Reshaping an Antibody Surface for a STAS Domain

The target is a STAS domain-containing protein from Spartinivicinus, and the face in question poses a mixed chemical problem. Within one patch it offers an exposed tyrosine ring, greasy leucine, methionine and phenylalanine side chains, positively charged arginine and lysines, a glutamate, and an asparagine that can hydrogen-bond. A binder must cover the greasy parts without stranding the polar ones. The structures here are computed models, and every change in binding is likewise a prediction, not a measurement.

Target sequence: MPLLTYNHLNARVFKAPPSIDSSTIHRLGKDITDSAADVVLDCRFTDYIDVTGFRWLMNIQEKQQYKGKDMALVNVTGDFLRLLSVLHANHLLQIYDDIESYITHKEYS

Starting antibody, heavy and light variable domains: VH: EVQLQQSGAELVRPGALVKLSCKASGFDIIDYAIHWVKQRPEQGLEWIGWITPANGKTIYDPRFRGKASITADTSSNTAYLQLSSLTSEDAAVYYCATIDYDGIQITWYWGQGTTLTVSA VL: DIQMTQSPSSLFASLGGKVTITCKASQDVIILLAWFQHKPGKGPRLLIHYTDLLAPGIPSRFSGSGSGRDYSFSISNLEPEDIATYYCLQNRGGHTFGGGTKLEIK

In silico complex, binder last:
């Protein structure tokens, strides 16, 4: 799993699979759930999520909040953003255009 | 074994202040949130708020702002609930809780509860 | 601020029977709805989270359903151990319990 560390941010960037569902979430595994850094999911190739994938994202976000850390999604495509909007998940998850937008937001927050 | 051990029963006077404790064993509270819940027989359960000990951030239900103060001491692995300006409405059983997610399952752990009695 | 209206406040049922409890939210809680069992002298016990996902060790005679603002919880094949008070909890915005349902079994 790829890891990116920025000196003023401790974030791990993970590539999200094309589908976030029961068949794929276990491959992302404990590295995400046990991350000591902020979690950023790069969703540039993601175009599907089901209710199991949604629950998994919500569980990770909550666990990160308990540790005082963030979870965010970046590079969310139009098709994936539309699907998140149908699930109303776009109001529950932190979504940025790209990693640079995420970094900028964290620096001015 | 994960456990939350709460302090013993309290009997206090109206207008006083009380501080309840919740000591964790089997895990470090710095990695979790500690929640507090109020239970009264006729009013049921009410969520008070929680603390993230890693950064000290607290979240309170609006009904408990100004009443409750949640703190944590990671060196003693203990969270605290302070209640001020006590009235008969504060007489209740108070629970602390924490939530673990191992990537597969969510598990809730509860303290045994602390009974608070407020008497003239 | 999200309010939860739980009904009924109490009910009686027969062993082996089925009961259904409902919760209505003041706003869409986007399936972020859990059900707890509470017995005197113990902390609450999680039965169901995310509307319909059974917690570890909870038997399948417990079930949940719903979406949006409207949620239901059922117990089938009632057993004496099911005598308790049941609560819904939303966690979309803050944490809000429903008013509770006291279950008696004859």
């Amino acid at each position: 799993m790829p890891l990116l560390t920025y000196n003023h941010l401790n974030a791990r960037v993970f590539k999200a699979p094309p589908s976030i569902d029961s068949s794929t979430i276990h491959r992302l595994g404990k590295d995400i759930t046990d991350s000591a850094a902020d979690v950023v999911l790069d969703c540039r190739f993601t175009d599907y999520i089901d209710v199991t994938g949604f629950r998994w994202l919500m569980n990770i976000q909550e666990k990160q909040q308990y540790k005082g850390k963030d979870m965010a999604l970046v590079n969310v495509t139009g098709d994936f953003l539309r699907l998140l909007s149908v699930l109303h998940a776009n109001h529950l998850l932190q979504i940025y255009d790209d990693i640079e937008s995420y970094i900028t937001h964290k620096e001015y927050s | 074994e994960v456990q939350l051990q709460q302090s013993g029963a309290e009997l206090v006077r109206p207008g006083a202040l009380v501080k309840l404790s919740c000591k964790a064993s089997g895990f470090d509270i710095i990695d979790y949130a500690i929640h507090w819940v109020k239970q009264r027989p006729e009013q049921g359960l009410e969520w008070i708020g929680w603390i993230t000990p890693a950064n000290g951030k607290t979240i309170y239900d609006p009904r408990f702002r100004g009443k409750a103060s949640i703190t944590a001491d990671t060196s003693s692995n203990t969270a605290y609930l302070q209640l001020s300006s006590l009235t008969s409405e504060d007489a209740a059983v108070y629970y602390c809780a924490t939530i673990d997610y191992d990537g597969i399952q969510i598990t809730w752990y509860w303290g045994q509860g602390t009974t608070l009695t407020v008497s003239a | 601020d999200i309010q939860m209206t739980q009904s009924p406040s109490s009910l009686f049922a027969s062993l082996g029977g089925k009961v259904t409890i409902t919760c209505k939210a003041s706003q869409d809680v986007i399936i972020l709805l859990a059900w707890f069992q509470h017995k005197p002298g113990k902390g609450p016990r999680l039965l169901i989270h995310y509307t319909d996902l059974l917690a570890p060790g909870i038997p399948s005679r417990f079930s949940g359903s719903g979406s949006g603002r409207d949620y239901s919880f059922s117990i089938s094949n009632l057993e004496p151990e099911d005598i308790a008070t049941y609560y819904c909890l939303q966690n979309r915005g803050g944490h809000t319990f429903g008013g509770g349902t006291k279950l008696e079994i004859k």

Residues are counted sequentially along each chain, not by an antibody numbering scheme. HC and LC mark the antibody's heavy and light chains; the other residues named belong to the target. In the starting model, the heavy chain covers Tyr66, Lys67, Lys63 and Asn59, using HC Ala33, HC His35, HC Thr52, HC Ile99, HC Tyr101 and HC Ile106. The light chain covers Phe54, Arg55, Met58, His88 and Leu92, using LC Ile30, LC Ile31, LC Leu32, LC Tyr50, LC Asp52 and LC Leu53. Each candidate below is built on the incumbent, the best design so far, and replaces it only if predicted to bind better.

1. The first candidate puts leucine in place of HC Tyr32, aspartate in place of LC Asn91 and glycine in place of LC Arg92. The old residues make only light contacts: HC Tyr32 with Tyr66, LC Asn91 with Glu62, and LC Arg92 with His91 and Leu92. In this binder, the three changes together are predicted to reduce binding greatly, so the starting design remains the incumbent. The model gives no reliable placement for the new side chains. One possible reason is that aspartate brings a second negative charge close to Glu62, but the changes cannot be judged separately.

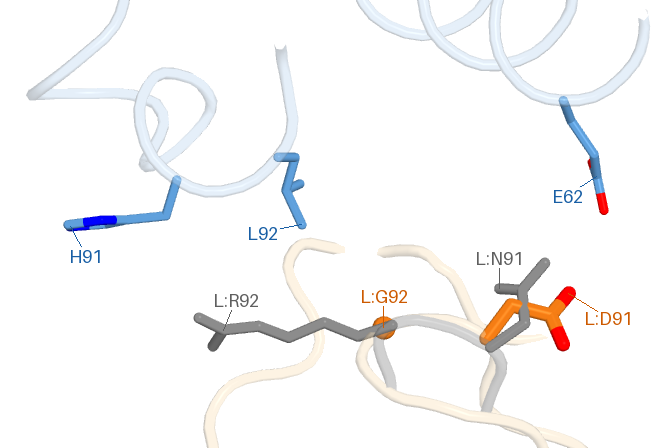
Glycine in place of LC Arg92 and aspartate in place of LC Asn91, laid onto the earlier design's pose, with old side chains in gray, new ones in orange and the target's Glu62, His91 and Leu92 in blue. Each close-up shows one of several predicted models, with close polar atoms joined by dashes; the discussion ignores those that don't recur across predictions.

2. Here leucine stands in place of HC Ala33, which rests against Tyr66, and phenylalanine in place of LC Ile31, which rests against Phe54. Following this pair of changes, predicted binding to the target is greatly reduced, and the incumbent stands. Again the modelled interface is too uncertain to read new contacts from. Both newcomers are bulkier than the residues they replace, so crowding is a plausible cause, though either change could be responsible.

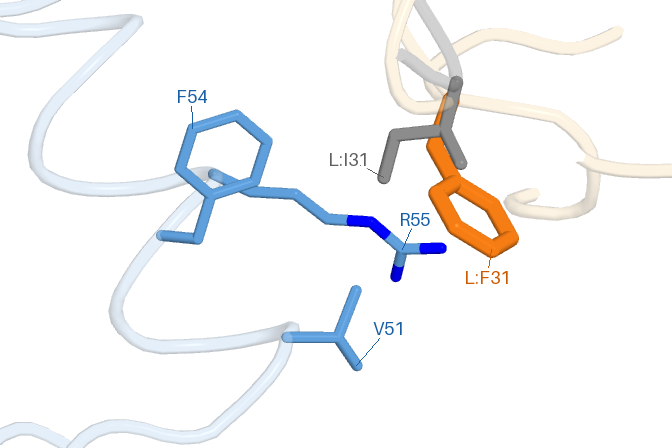
Phenylalanine in place of LC Ile31, laid onto the earlier design's pose, near the target's Val51, Phe54 and Arg55.

3. This candidate puts glycine in place of HC Ala33, which lies against Tyr66, and valine in place of HC Thr52, which lies against Lys67. In silico, the double variant's affinity improves over the incumbent, and both changes are carried forward. HC Gly33 now touches Tyr66 only lightly, while HC Val52 packs against that ring. Nearby, HC His35 gains a hydrogen bond to Tyr66 and HC Trp50 settles against Gln65. Valine's nonpolar side chain probably suits the tyrosine ring better than threonine's, but glycine's share is unknown.

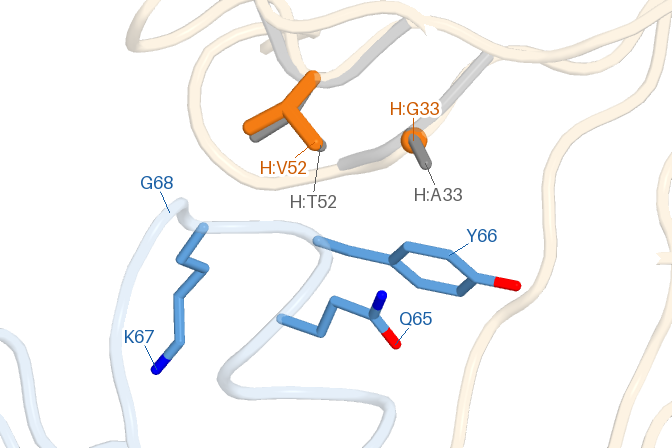
Valine in place of HC Thr52 and glycine in place of HC Ala33, near the target's Gln65, Tyr66, Lys67 and Gly68.

4. Serine now takes the place of HC Tyr101, which spans Asn59, Glu62, Lys63 and Tyr66, and glutamate the place of LC Tyr50, which covers Arg55, Met58 and Asn59 and hydrogen-bonds to Asn59. Note re this pair: it is predicted to weaken affinity for the target severely, and the incumbent is kept. HC Ser101 retains only a backbone hydrogen bond to Lys63. LC Glu50 still meets Arg55 and Asn59 but no longer covers Met58, and LC Leu32 loses Leu92. The likely reason is the loss of two broad aromatic surfaces, which a few new contacts elsewhere do not offset.

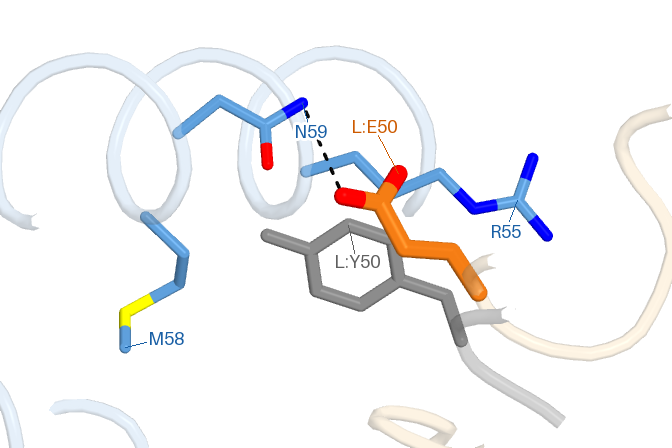
Glutamate in place of LC Tyr50, near the target's Arg55, Met58 and Asn59.

5. A single change follows: valine in place of LC Leu32, whose side chain lies against Met58 and Leu92. In this binder, that change is predicted to reduce binding greatly, and leucine stays in the incumbent. LC Val32 makes no lasting contact with the target. Valine is the shorter side chain, and probably fails to reach the greasy surface that leucine fills. With nothing else altered, the predicted loss belongs to this position alone.

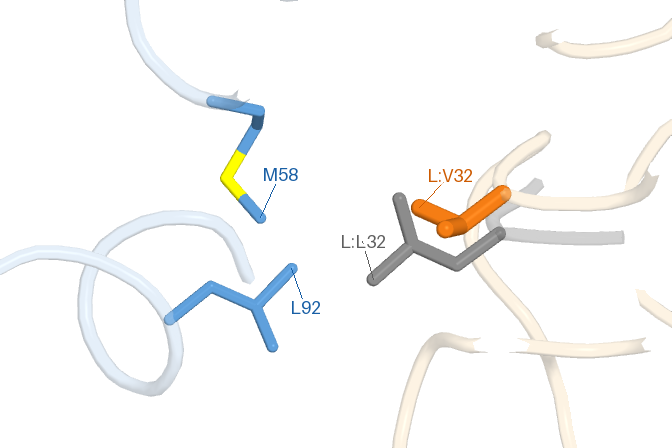
Valine in place of LC Leu32, near the target's Met58 and Leu92.

6. Three changes come together: leucine in place of HC Tyr32, which grazes Tyr66; proline in place of HC Ile106, which grazes Asn59; and threonine in place of LC Tyr50, which covers Arg55, Met58 and Asn59. Following these changes, predicted binding is greatly reduced, and the incumbent is unchanged. The model does not settle on contacts for any of the three. Threonine is much smaller than tyrosine and has no ring, so lost coverage at LC 50 may matter most, but the trio does not prove it.

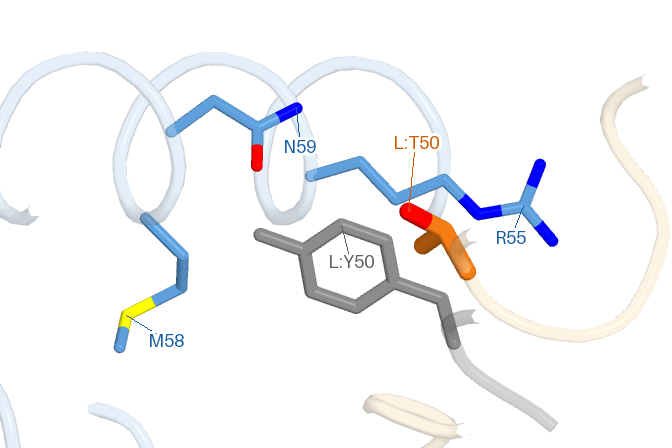
Threonine in place of LC Tyr50, near the target's Arg55, Met58 and Asn59.

7. Asparagine replaces HC Val52, which packs against Tyr66, and aspartate replaces LC Tyr50, with its contacts to Arg55, Met58 and Asn59. In silico, this variant's affinity declines sharply relative to the incumbent, which therefore keeps both original residues. No dependable contacts emerge for either newcomer. Aspartate's negative charge might seem welcome beside Arg55, yet it is small and polar and would cover Met58 poorly. That is a likely cause, although asparagine at HC 52 may contribute.

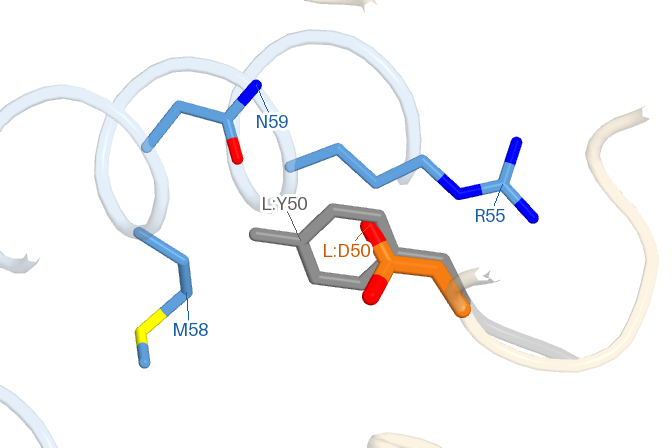
Aspartate in place of LC Tyr50, laid onto the earlier design's pose, near the target's Arg55, Met58 and Asn59.

8. The next candidate has one change, glutamine in place of HC Ile106, a greasy residue that only grazes Asn59. Note re this change: it is predicted to improve affinity for the target, and HC Gln106 is carried forward. Glutamine itself still touches Asn59 only lightly. The visible gains are in its surroundings: HC Tyr32 now packs on Tyr66, the backbone of HC Gln105 hydrogen-bonds to Asn59, and LC Ile30 reaches Phe54. A polar side chain plausibly sits more comfortably beside asparagine than isoleucine does.

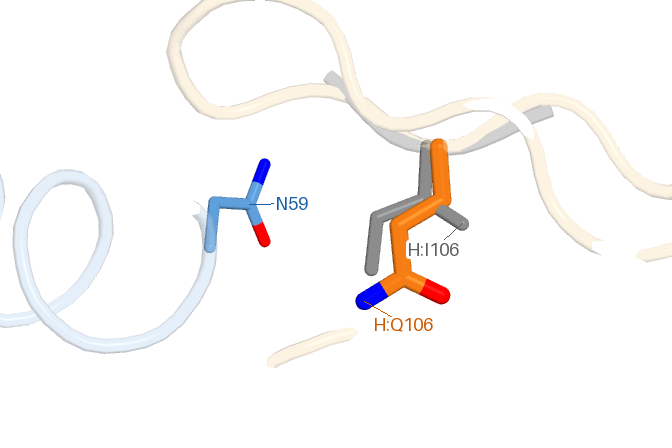
Glutamine in place of HC Ile106, near the target's Asn59.

9. Leucine is placed where HC His35 hydrogen-bonds to Tyr66, glutamate where LC Asp52 forms a salt bridge with Arg55, and tyrosine where LC Arg92 lightly touches His91 and Leu92. In this binder, the three changes are predicted to reduce binding, and the incumbent holds. LC Glu52 preserves the salt bridge and LC Tyr92 packs on Leu92, but HC Leu35 only brushes Tyr66. HC Tyr32 also leaves Tyr66, and LC Ile30 loses Phe54 and Leu92. Leucine cannot replace histidine's side-chain hydrogen bond, a plausible though unisolated cause.

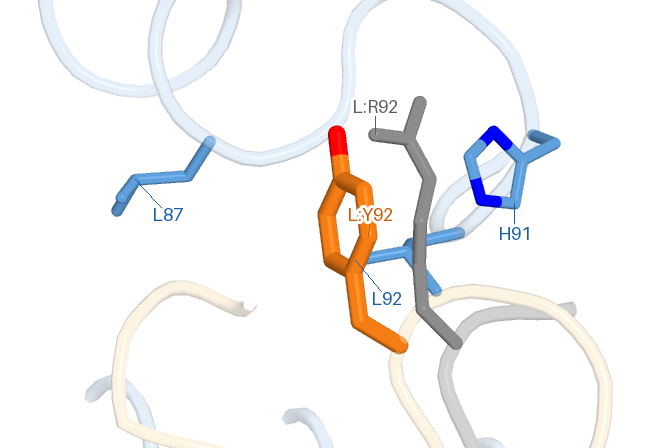
Tyrosine in place of LC Arg92, near the target's Leu87, His91 and Leu92.

10. Phenylalanine now stands alone in place of HC Tyr101, whose ring lies among Asn59, Glu62, Lys63 and Tyr66. Following this change, predicted binding is essentially unaltered, so the incumbent keeps its tyrosine. Phenylalanine touches the same four residues. The two side chains differ only by a hydroxyl group, which therefore seems to add little here; the aromatic ring appears to do most of the work.

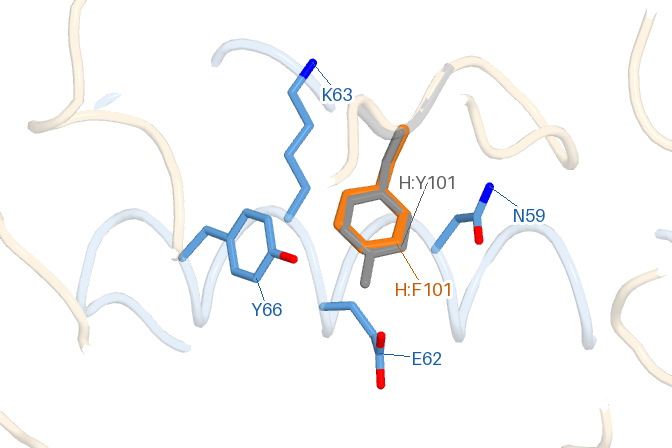
Phenylalanine in place of HC Tyr101, near the target's Asn59, Glu62, Lys63 and Tyr66.

11. Serine is tried in place of HC Asp31, which sits at the edge of the interface and only skims Tyr66 and Lys67. In silico, the variant's affinity is about on par with the incumbent's, and aspartate is retained. Serine makes the same light contacts. Aspartate's negative charge could in principle favor Lys67, but the contact is probably too slight for its loss to count.

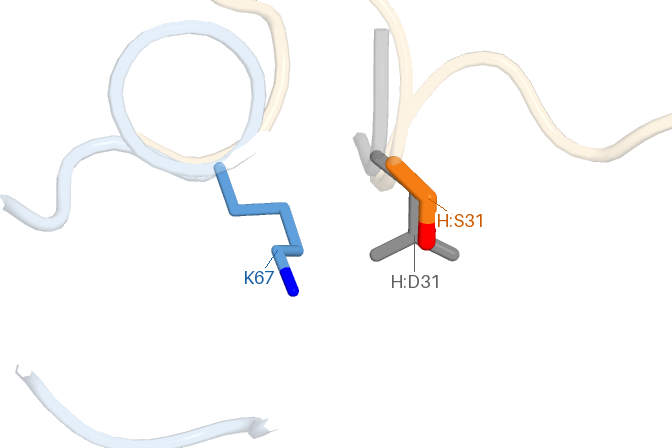
Serine in place of HC Asp31, near the target's Lys67.

12. Histidine is placed alone at LC 30, where isoleucine packs against Phe54, His88 and Leu92. Note re this change: it is predicted to weaken affinity for the target, so isoleucine stays. Histidine keeps His88 and Leu92 but gives up Phe54, and HC Tyr32 loses its packing on Tyr66. New hydrogen bonds from the heavy chain to Asn59 and Glu62 evidently do not compensate. Histidine is more polar than isoleucine, and probably a poorer match for this greasy corner.

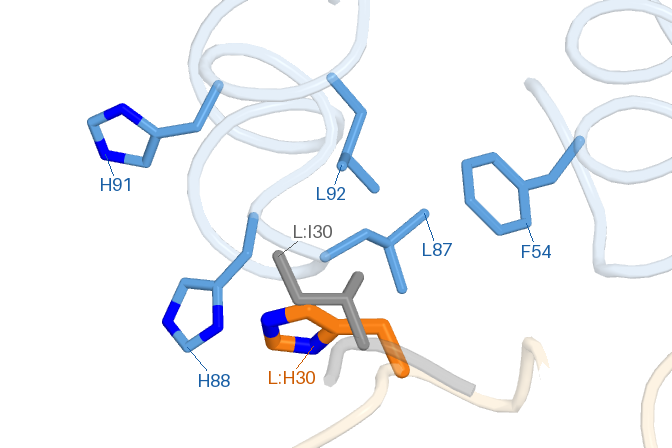
Histidine in place of LC Ile30, near the target's Phe54, Leu87, His88, His91 and Leu92.

13. Three heavy-chain changes are combined: leucine in place of HC Asp31, which skims Tyr66 and Lys67; leucine in place of HC His35, which hydrogen-bonds to Tyr66; and glycine in place of HC Ile99, which packs on Tyr66. In this binder, the combination is predicted to reduce binding greatly, and none of it is kept. The new side chains have no trustworthy position in the model. Glycine offers no side chain to cover the tyrosine ring, and leucine cannot restore the hydrogen bond, so support for Tyr66 is probably lost; the shares cannot be divided.

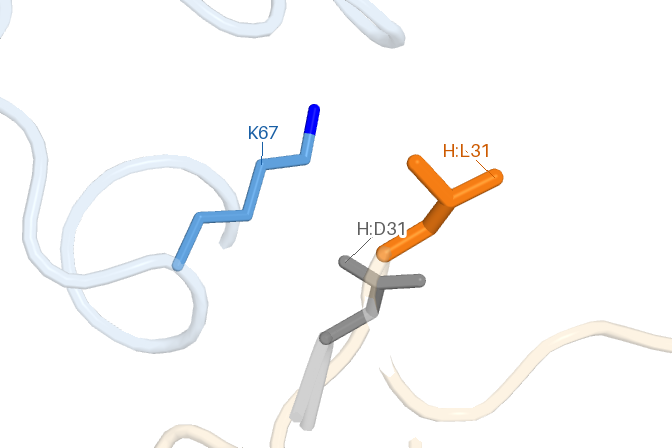
Leucine in place of HC Asp31, near the target's Lys67.

14. Tyrosine takes the place of LC His95, which has no lasting contact with the target. Following this change, predicted binding is roughly unaltered, and histidine remains in the incumbent. The new tyrosine only grazes Glu62. A larger aromatic side chain probably gains little where there is so little target surface to cover.

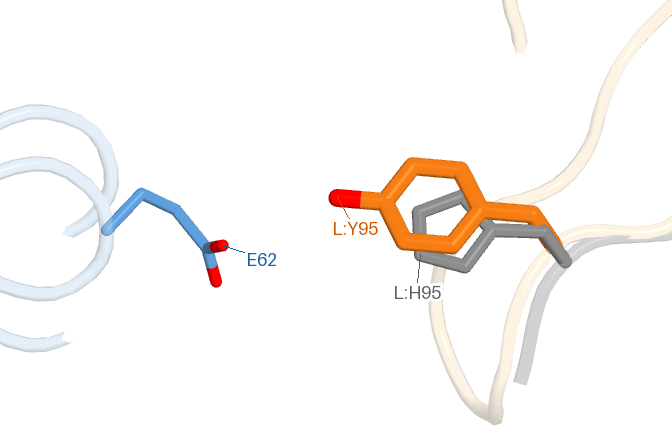
Tyrosine in place of LC His95, near the target's Glu62.

15. Phenylalanine returns in place of HC Tyr101, with its four contacts, now joined by aspartate in place of HC Gln105, whose backbone hydrogen-bonds to Asn59, and isoleucine in place of LC Thr51, which does not touch the target. In silico, this variant's affinity improves over the incumbent, and all three changes are adopted. The direct contacts at these positions are unchanged. Elsewhere, HC Gln106 gains a hydrogen bond to Asn59 and LC Arg92 packs on Leu92. Phenylalanine alone made little difference, so the gain probably needs one or both partners; the contacts do not show which.

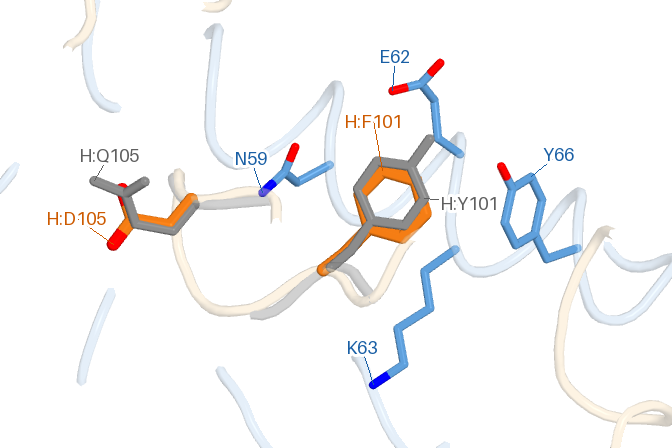
Phenylalanine in place of HC Tyr101 and aspartate in place of HC Gln105, near the target's Asn59, Glu62, Lys63 and Tyr66.

The last candidate is thus the overall best, and is predicted to bind far better than the starting antibody. It carries HC Gly33, HC Val52, HC Phe101, HC Asp105, HC Gln106 and LC Ile51.

Final design: VH: EVQLQQSGAELVRPGALVKLSCKASGFDIIDYGIHWVKQRPEQGLEWIGWIVPANGKTIYDPRFRGKASITADTSSNTAYLQLSSLTSEDAAVYYCATIDFDGIDQTWYWGQGTTLTVSA VL: DIQMTQSPSSLFASLGGKVTITCKASQDVIILLAWFQHKPGKGPRLLIHYIDLLAPGIPSRFSGSGSGRDYSFSISNLEPEDIATYYCLQNRGGHTFGGGTKLEIK

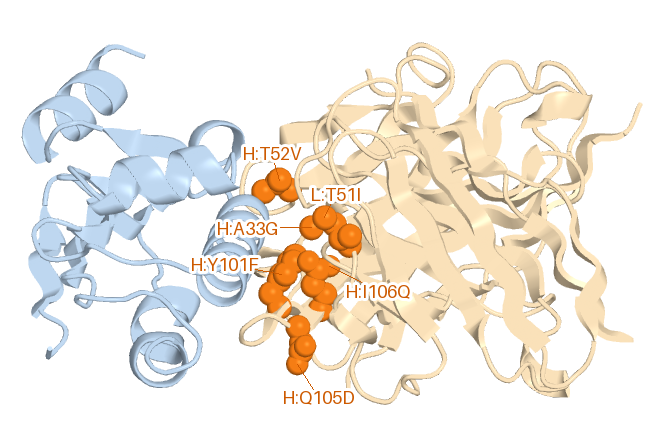
The whole final complex, with the target in pale blue, the binder in pale orange and the side chains that differ from the start as orange spheres.

What this target wants, as far as the predictions go, is a greasy light-chain surface joined to an aromatic heavy-chain one, with polar groups placed around Asn59 and Arg55. The clearest lesson is at LC 32, where leucine fills the space by Met58 and Leu92 and even valine is too little. LC 30 favors isoleucine over histidine. LC 50 appears to need tyrosine: glutamate, threonine and aspartate all accompany large predicted losses, though never alone. LC Asp52 pairs with Arg55, and glutamate can keep that salt bridge, although the candidate carrying it fared worse overall.

On the heavy chain, position 101 favors an aromatic ring, with or without a hydroxyl. Around Tyr66, the predictions favor histidine at HC 35, isoleucine at HC 99 and the small glycine at HC 33 with valine at HC 52, though these preferences rest on combined changes. Near Asn59, glutamine at HC 106 is favored over isoleucine. HC 31 tolerates serine and LC 95 tolerates tyrosine, so neither seems a rewarding place to seek affinity.

The changes to avoid are those that shorten or polarize the greasy light-chain contacts, or strip away the aromatic cover. Extra negative charge near Glu62 is also a reasonable suspect, but remains untested on its own.